The target was S-adenosylmethionine decarboxylase from Myxococcales, possibly a single domain of it: MECDGPSLRDRARVEAFIDTVMGALSLRAAAPRMVHVFPGHAGVTALELLTESHLAIHTFPEHGALTLNLYCCKRRPSFDWAVALREAFGAKRVVVRELRREVEGPRP

The starting binder was a nanobody, numbered sequentially along its chain: QVQLVESGGGLVRTGGSLRLSCAASGSIPKIFAAKWYRQAPGLQREWIATIWPRGYVFYASSVEGRFTGSRENEETVYLYLNNLEPEDTAVYYCEVGLDDRRESYWGQGTQVTVSS

A model of the two together, with the target as the first chain:
């Protein structure tokens, strides 16, 4: 995924994006959000522990890239990840992959 | 130094409309994103919309189709509330992120009351 480098260093953008995703998908936090901004390239890592799942974001300003993992236990409304990432980070290319679980729920 | 002022709340009948505004003042940089929240008495605060810098808006399902967010300029955003219902009664808050700051700012809220 290609994004604007400066926006990937901005903790406030990352948190606004997470807040929007959580609101739009009705996700609930189980603990305070953990956020770390790394020295050097100022990559942002954020981890949201949810009541039955998690969301993790990592930004790589030096590569203009962002990765996001969202694990959900319930089916959710569709969410336009391409638009959201474009608006928050200037993402030009977004790849979304969905992994389906067949038998077991999430593991800790 | 940075101040956010929500305004536009009031008393309105079911089916009515209001325009809320959120304006930043003082020596602040450009608003990156504006989020609208509301909190009804005895309930938890609910996210209702995010307005991005280019004007695109994401909505909570509870208000989609009835509320419209828009961006006037780099310092002011609006939320148009249409077809209001009594369950929309709440204090409405805005929270803004600024392009060059690590933290967000939020206002004191504006009351919206919808009567039957």
């Amino acid at each position: 995924m290609e994004c604007d480098g400066p926006s990937l260093r901005d903790r406030a953008r990352v948190e606004a994006f997470i807040d929007t995703v959580m609101g739009a998908l009705s996700l609930r936090a189980a603990a305070p959000r953990m956020v770390h901004v790394f020295p050097g390239h100022a990559g942002v890592t954020a981890l949201e522990l949810l009541t039955e799942s998690h969301l993790a974001i990592h930004t790589f300003p030096e590569h203009g890239a962002l990765t996001l993992n969202l694990y959900c236990c319930k089916r959710r409304p569709s969410f336009d990840w391409a638009v959201a990432l474009r608006e928050a980070f200037g993402a030009k290319r977004v790849v979304v992959r969905e992994l389906r679980r067949e038998v077991e729920g999430p593991r800790p | 130094q940075v101040q956010l002022v929500e305004s536009g709340g009031g008393l309105v009948r079911t089916g009515g409309s209001l325009r809320l505004s959120c304006a930043a003042s003082g020596s602040i940089p450009k608003i990156f994103a504006a989020k609208w929240y509301r909190q009804a008495p005895g309930l938890q605060r609910e996210w209702i919309a995010t307005i991005w810098p280019r004007g695109y808006v994401f909505y909570a399902s509870s208000v989609e189709g009835r509320f419209t967010g828009s961006r006037e300029n780099e310092e002011t955003v609006y939320l148009y509330l249409n077809n209001l219902e009594p369950e929309d009664t709440a204090v409405y808050y805005c929270e803004v992120g600024l392009d060059d700051r690590r933290e967000s700012y939020w206002g004191q809220g504006t009351q919206v009351t919808v009567s039957s």

All structures and effects described here were predicted by a model, and none was tested experimentally.

The first mutant changed the binder's phenylalanine 32 to glutamate, arginine 101 to phenylalanine and arginine 102 to tryptophan. Its predicted binding strength was far lower than that of the starting design, which served as the baseline. Phe32 in CDR1 had packed against target Arg13, while the CDR3 arginines had only grazed target Asp10, Arg11 and Ala12. The mutant could not be placed reliably, leaving the cause unresolved.

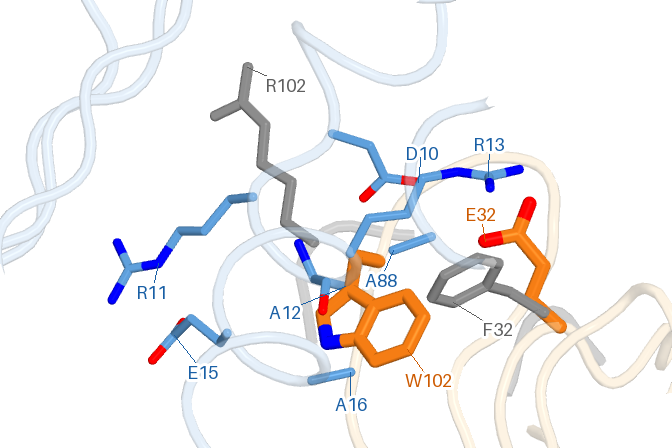
Phenylalanine 32 to glutamate and arginine 102 to tryptophan, overlaid on the baseline pose near target Ala12 and Arg13, with old side chains gray, new ones orange and target residues blue. In every panel, a dashed line is a polar contact in that particular model; only those that persist from model to model count as bonds in the text.

With arginine 54 to proline, aspartate 99 to phenylalanine and arginine 101 to tyrosine, predicted affinity fell sharply. Arg54 in CDR2 had lain near the like-charged target Arg86, and Asp99 in CDR3 had formed a salt bridge with target Arg13, though close to target Asp10. No dependable pose emerged to show the new contacts.

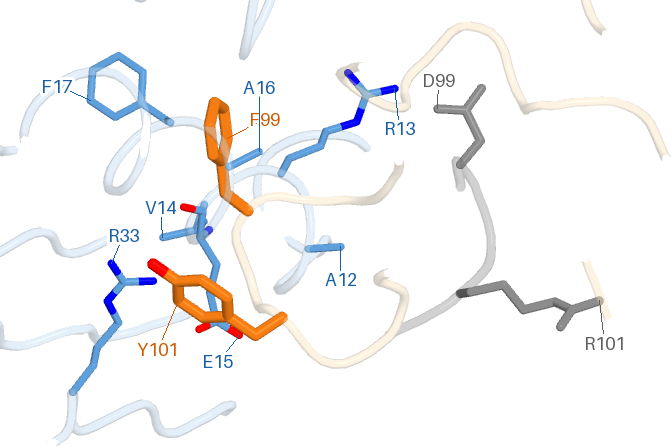
Aspartate 99 to phenylalanine and arginine 101 to tyrosine, overlaid on the baseline pose near target Ala12 and Arg13.

By the model's reckoning, tryptophan 52 to tyrosine, phenylalanine 58 to leucine and arginine 102 to asparagine made a much weaker binder. In CDR2, Trp52 had rested on target Thr20, Glu87 and Ala88, and Phe58 on target Thr20, Phe79, Val83 and Ala84. Smaller side chains may have covered this largely helical surface poorly, although the mutant's position was too uncertain to tell.

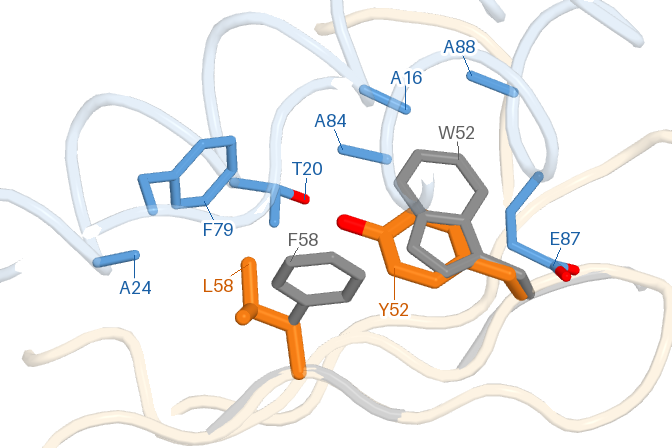
Tryptophan 52 to tyrosine and phenylalanine 58 to leucine, overlaid on the baseline pose near target Thr20, Phe79 and Glu87.

Predicted binding for the mutant combining phenylalanine 58 to methionine with aspartate 99 to tyrosine was lower than for the baseline. Met58 still reached target Thr20, Phe79 and Ala84 but missed Val83, suggesting that a flexible chain replaced the flat ring incompletely. Tyr99 gave up the salt bridge and only brushed target Arg13. Either loss could have mattered.

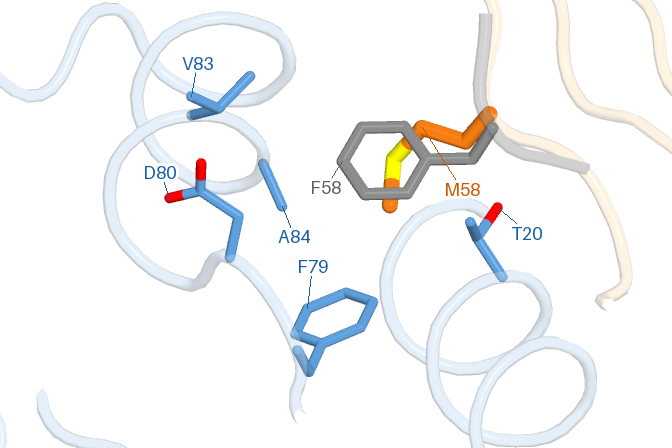
Phenylalanine 58 to methionine, with target Thr20, Phe79, Val83 and Ala84.

For threonine 50 to alanine, arginine 54 to tyrosine and aspartate 99 to histidine, computed affinity dropped steeply. Thr50 in CDR2 had both packed against and hydrogen-bonded to target Thr20, and alanine lacked the hydroxyl for that bond. Without a trustworthy pose, this loss could not be separated from the other changes.

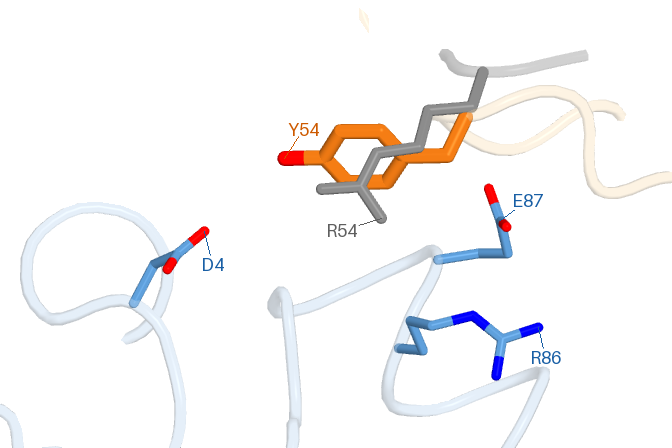
Arginine 54 to tyrosine, overlaid on the baseline pose near target Arg86 and Glu87.

The model rated the mutant with arginine 54 to serine and glycine 97 to valine a stronger binder, and it became the baseline. Ser54 removed the positive charge beside target Arg86 and formed hydrogen bonds to target Glu87, including one through the backbone. Val97 in CDR3 packed on target Ala12, where glycine had made no steady contact. The binder's Pro53 also settled against Glu87, and its Asp99 gained a backbone hydrogen bond to target Arg13. Relieved repulsion and added packing may both have contributed.

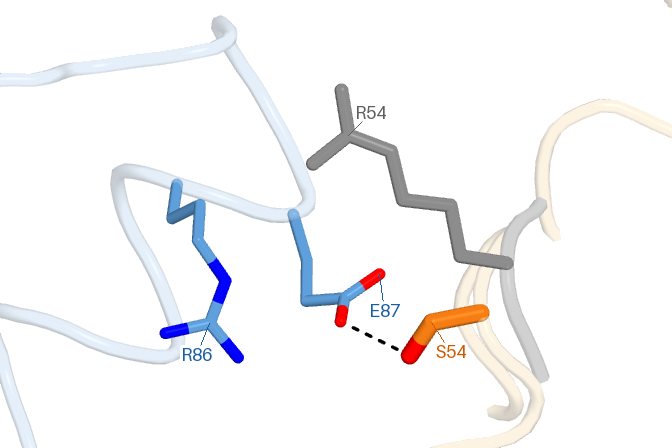
Arginine 54 to serine, with target Arg86 and Glu87.

After valine 97 to glutamate and arginine 102 to lysine, binding was predicted to be weaker than for this baseline. Glu97 gained packing and a salt bridge with target Arg13, but left Ala12 and approached the like-charged Asp10. Lys102, like the arginine, hardly met the target. The binder also lost Trp52's packing on target Phe17 and Asp99's backbone bond to Arg13, so the new salt bridge apparently cost more than it returned.

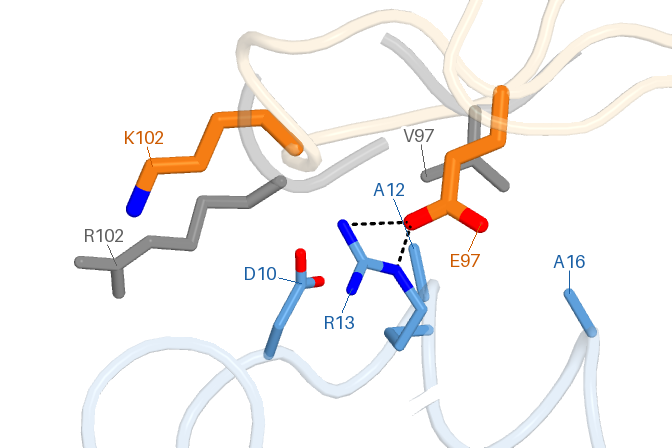
Valine 97 to glutamate and arginine 102 to lysine, with target Asp10, Ala12 and Arg13.

With aspartate 99 to threonine and glutamate 103 to arginine, predicted affinity rose, and both substitutions were carried forward. Thr99 kept the backbone hydrogen bond to target Arg13 without the salt bridge, which therefore seemed dispensable. Position 103 in CDR3 only grazed target Ala12 before and after. The contacts did not explain the gain, although a less negative loop may have suited the region around target Asp10.

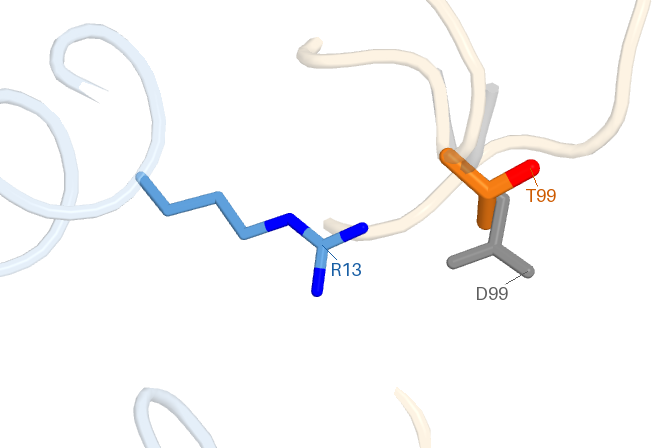
Aspartate 99 to threonine, with target Arg13.

In the model, phenylalanine 32 to valine, serine 54 to threonine and phenylalanine 58 to serine produced a far weaker binder. Phe32 had by then spanned target Arg13 and Ala88, and Ser54 had bonded to target Glu87. Removing both rings plausibly stripped away much nonpolar packing, but no reliable arrangement of the complex was found.

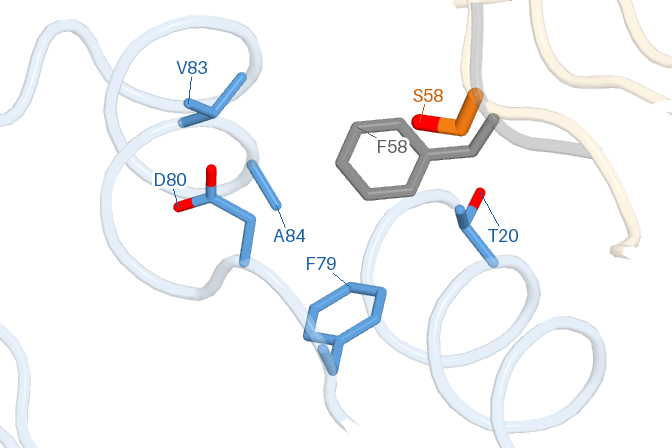
Phenylalanine 58 to serine, with target Thr20, Phe79, Val83 and Ala84.

Computed binding strength for threonine 50 to tyrosine together with phenylalanine 58 to methionine was far below the baseline. Both original residues had touched target Thr20, and a tyrosine may have been too bulky for the space threonine occupied. The pose was too uncertain to confirm any crowding.

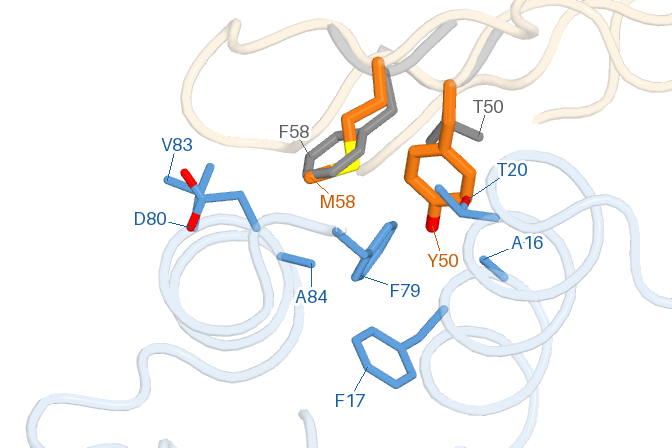
Threonine 50 to tyrosine and phenylalanine 58 to methionine, overlaid on the baseline pose near target Thr20 and Phe79.

For lysine 35 to arginine with phenylalanine 58 to asparagine, expected affinity fell a long way. Arg35 in CDR1 preserved lysine's packing on target Ala16 and its salt bridge with Asp19. The small, polar Asn58 retained target Thr20 and Phe79 but lost Val83 and Ala84, while the binder's Val97 left target Ala12. Poorer coverage of the hydrophobic patch seemed the likelier cause.

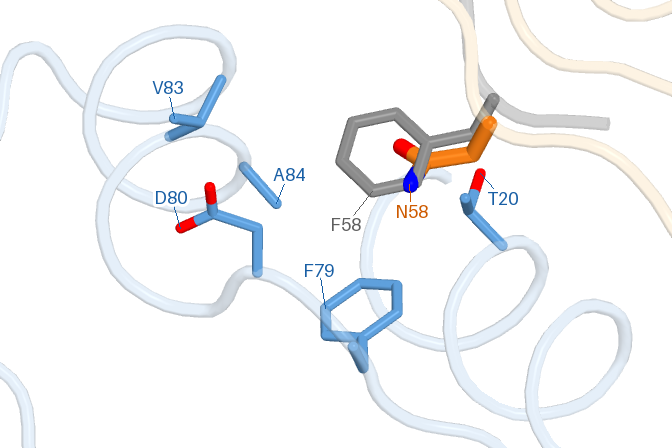
Phenylalanine 58 to asparagine, with target Thr20, Phe79, Val83 and Ala84.

The model judged the mutant with phenylalanine 58 to leucine and arginine 103 to leucine a much weaker binder. Leu58 also lost target Val83 and Ala84, suggesting that hydrophobicity without the ring's reach was insufficient. CDR3 loosened as well: Leu103 made no steady contact, Thr99 lost its backbone bond to target Arg13, and Arg102 no longer packed on target Asp10.

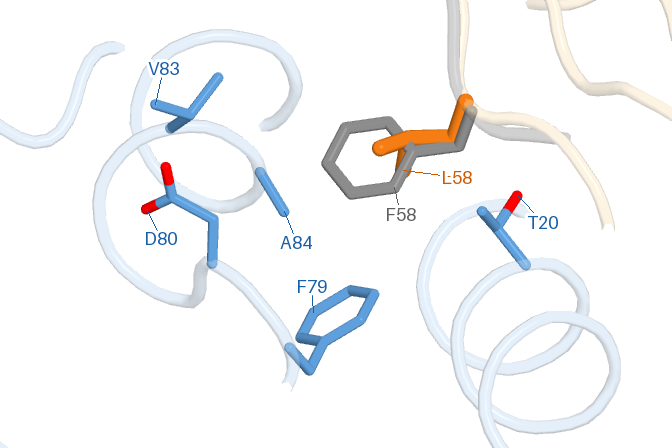
Phenylalanine 58 to leucine, with target Thr20, Phe79, Val83 and Ala84.

Predicted binding after phenylalanine 32 to leucine, lysine 35 to glutamate and threonine 50 to serine was much weaker than for the baseline. Leu32 held target Arg13 but not Ala88, Glu35 faced target Asp19 with a like charge in place of the salt bridge, and Ser50 kept the hydrogen bond to target Thr20 without the packing. The pose shifted, separating the binder's Trp52, Tyr56 and Phe58 from target Thr20, Glu87 and Val83, respectively. No single substitution could be held responsible.

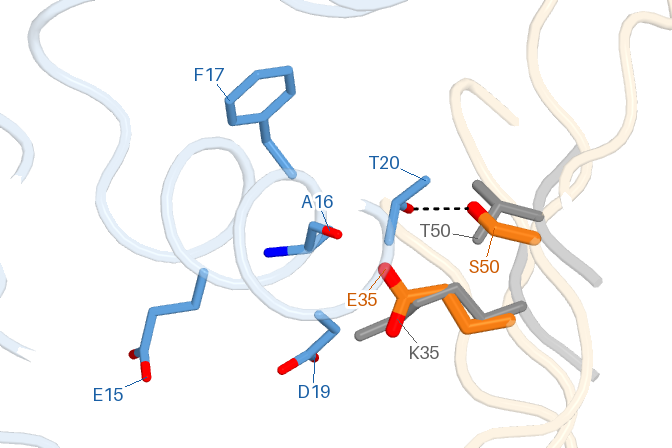
Lysine 35 to glutamate and threonine 50 to serine, with target Ala16, Asp19 and Thr20.

With phenylalanine 32 to tyrosine, lysine 35 to phenylalanine and proline 53 to asparagine, modelled affinity declined sharply. Tyr32 stayed on target Arg13 and hydrogen-bonded to the backbone of Glu87 and Ala88. However, Phe35 kept only the packing on target Ala16, and Asn53 scarcely reached target Glu87. The binder's Trp52 left target Phe17, and Ser54 and Thr99 lost their backbone bonds. These scattered losses apparently outweighed the new hydrogen bonding.

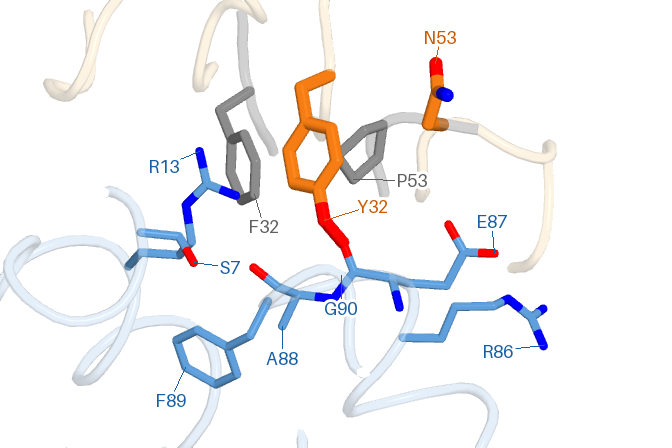
Phenylalanine 32 to tyrosine and proline 53 to asparagine, with target Arg13, Glu87 and Ala88.

By the model's estimate, serine 54 to glycine and threonine 99 to valine gave a far weaker binder. Gly54 retained only the backbone bond to target Glu87, and Val99, though similar in shape to threonine, lost steady contact with the target. The binder's Trp52 gained packing on target Ala16. Each substitution removed a hydroxyl, suggesting that small polar side chains helped seat these loops.

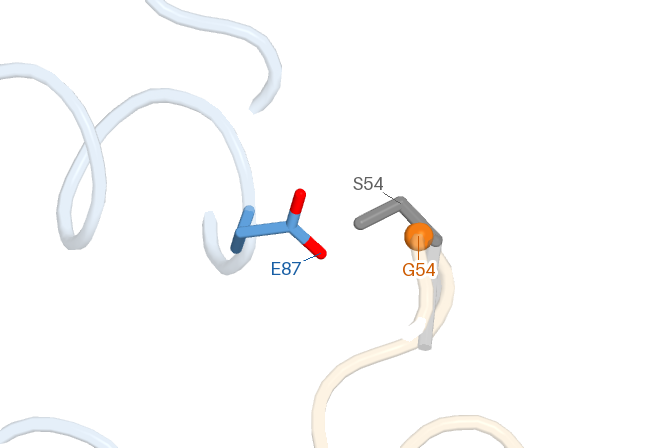
Serine 54 to glycine, with target Glu87.

Binding strength for lysine 35 to glutamate, proline 53 to histidine and tyrosine 56 to glutamine was predicted to be higher, and this mutant became the baseline. His53 replaced proline's packing with a hydrogen bond to the backbone of target Glu87, while Gln56 in CDR2 kept tyrosine's contacts with target Val83 and Glu87. Glu35 packed on target Ala16 and Asp19, despite exchanging a salt bridge for like charges. The binder's Trp52 moved from target Thr20 to Ala16, and Ser54 lost its backbone bond. The histidine's bond may have helped, but was not tested alone. Glu35 had also appeared in a much poorer mutant, so it could only be called tolerated in this setting.

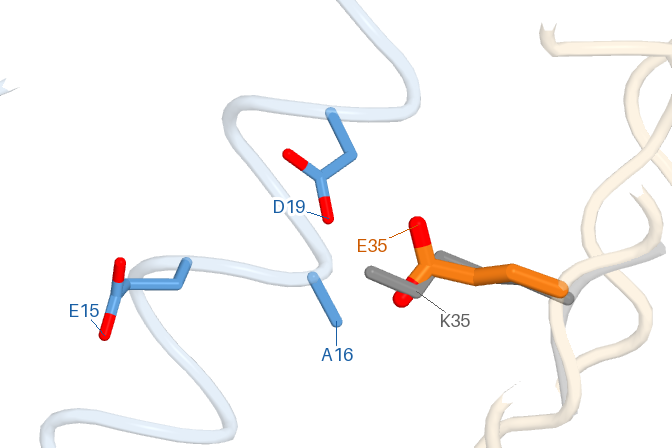
Lysine 35 to glutamate, with target Glu15, Ala16 and Asp19.

For glutamate 35 to valine, threonine 50 to tyrosine and tyrosine 59 to leucine, predicted affinity fell far below the new baseline. Tyr59 in CDR2 had merely brushed target Ala24, whereas Glu35 and Thr50 had packed on the helix bearing target Asp19 and Thr20. As before with Tyr50, no credible pose was obtained, which was consistent with crowding but did not establish it.

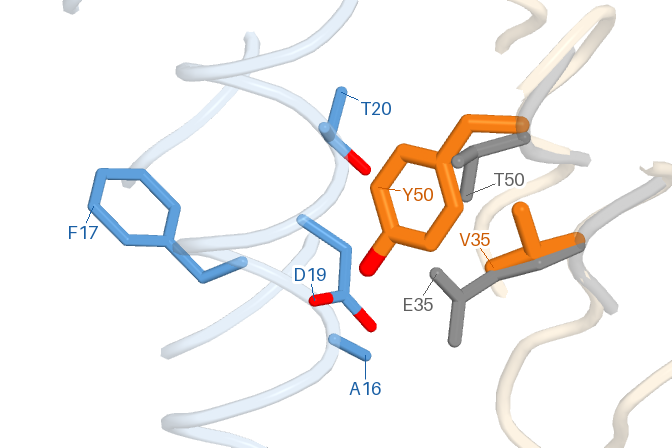
Glutamate 35 to valine and threonine 50 to tyrosine, overlaid on the baseline pose near target Ala16, Asp19 and Thr20.

The model ranked the mutant with glutamate 35 to aspartate, arginine 102 to methionine and arginine 103 to leucine as a much weaker binder. Its placement was unreliable. Aspartate kept the negative charge on a shorter side chain, perhaps with less packing, and losing both arginines removed positive charge near target Asp10, on which Arg102 had rested.

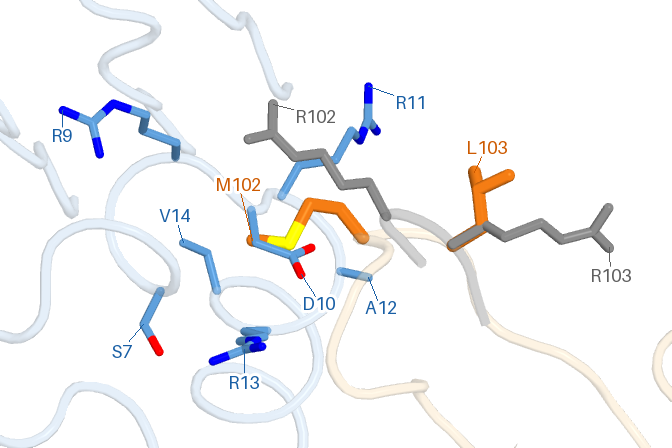
Arginine 102 to methionine and arginine 103 to leucine, overlaid on the baseline pose near target Asp10, Arg11 and Ala12.

Computed binding after serine 54 to asparagine, phenylalanine 58 to valine and arginine 103 to threonine was far weaker than for the baseline. Ser54 had hydrogen-bonded to target Glu87, and Arg103 had lightly touched target Ala12. Valine was probably too short to span the patch beneath Phe58, although the model again failed to settle on a pose.

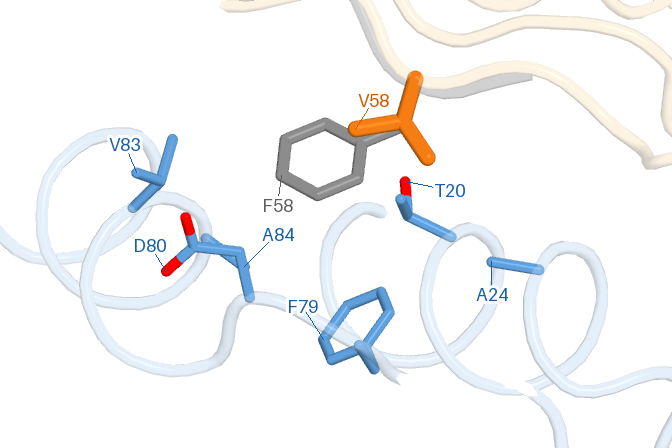
Phenylalanine 58 to valine, overlaid on the baseline pose near target Thr20, Phe79, Val83 and Ala84.

The best design thus carried Glu35, His53, Ser54, Gln56, Val97, Thr99 and Arg103. It was predicted to bind far more strongly than the starting nanobody, with a confidently modelled interface.

Its sequence was: QVQLVESGGGLVRTGGSLRLSCAASGSIPKIFAAEWYRQAPGLQREWIATIWHSGQVFYASSVEGRFTGSRENEETVYLYLNNLEPEDTAVYYCEVVLTDRRRSYWGQGTQVTVSS

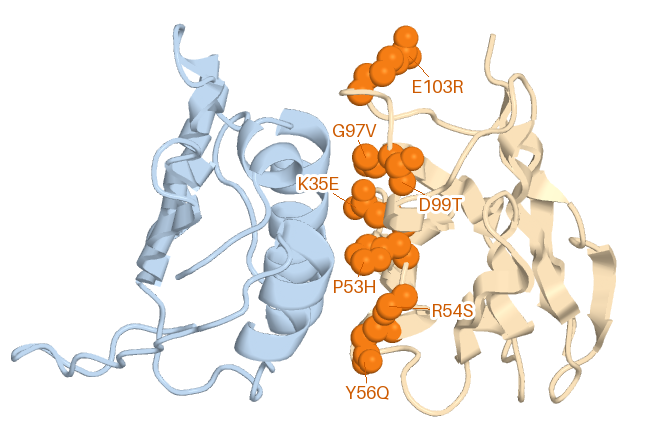
The final complex, with the target pale blue, the binder pale orange and side chains differing from the start as orange spheres.

Overall, the predictions favored a binder that covered the target's helical face with aromatic side chains. Phe58 lay on target Thr20, Phe79, Val83 and Ala84, Trp52 on Ala16, Phe17, Glu87 and Ala88, and Phe32 on Arg13 and Ala88. The unaltered framework added Trp47 against target Thr20, Gly23 and Ala24, and a hydrogen bond from Tyr37 to target Asp19. Every mutant replacing Phe58, Phe32 or Thr50 fared worse, although always with other substitutions present.

Around this core, the predictions favored compact polar residues in the binder: Thr50 bonded to target Thr20, His53 and Ser54 to target Glu87, and Thr99, through a backbone bond, to target Arg13. Glutamine sufficed at position 56, a small hydrophobic residue at 97 suited target Ala12, and the best CDR3 kept arginines at 102 and 103, toward target Asp10 and Ala12. The original salt bridges from positions 35 and 99 were not required. The changes to avoid, on this evidence, were smaller side chains at 58, bulk at 50, loss of the hydroxyls at 54 and 99, and probably like charges beside target Arg86 or Asp10.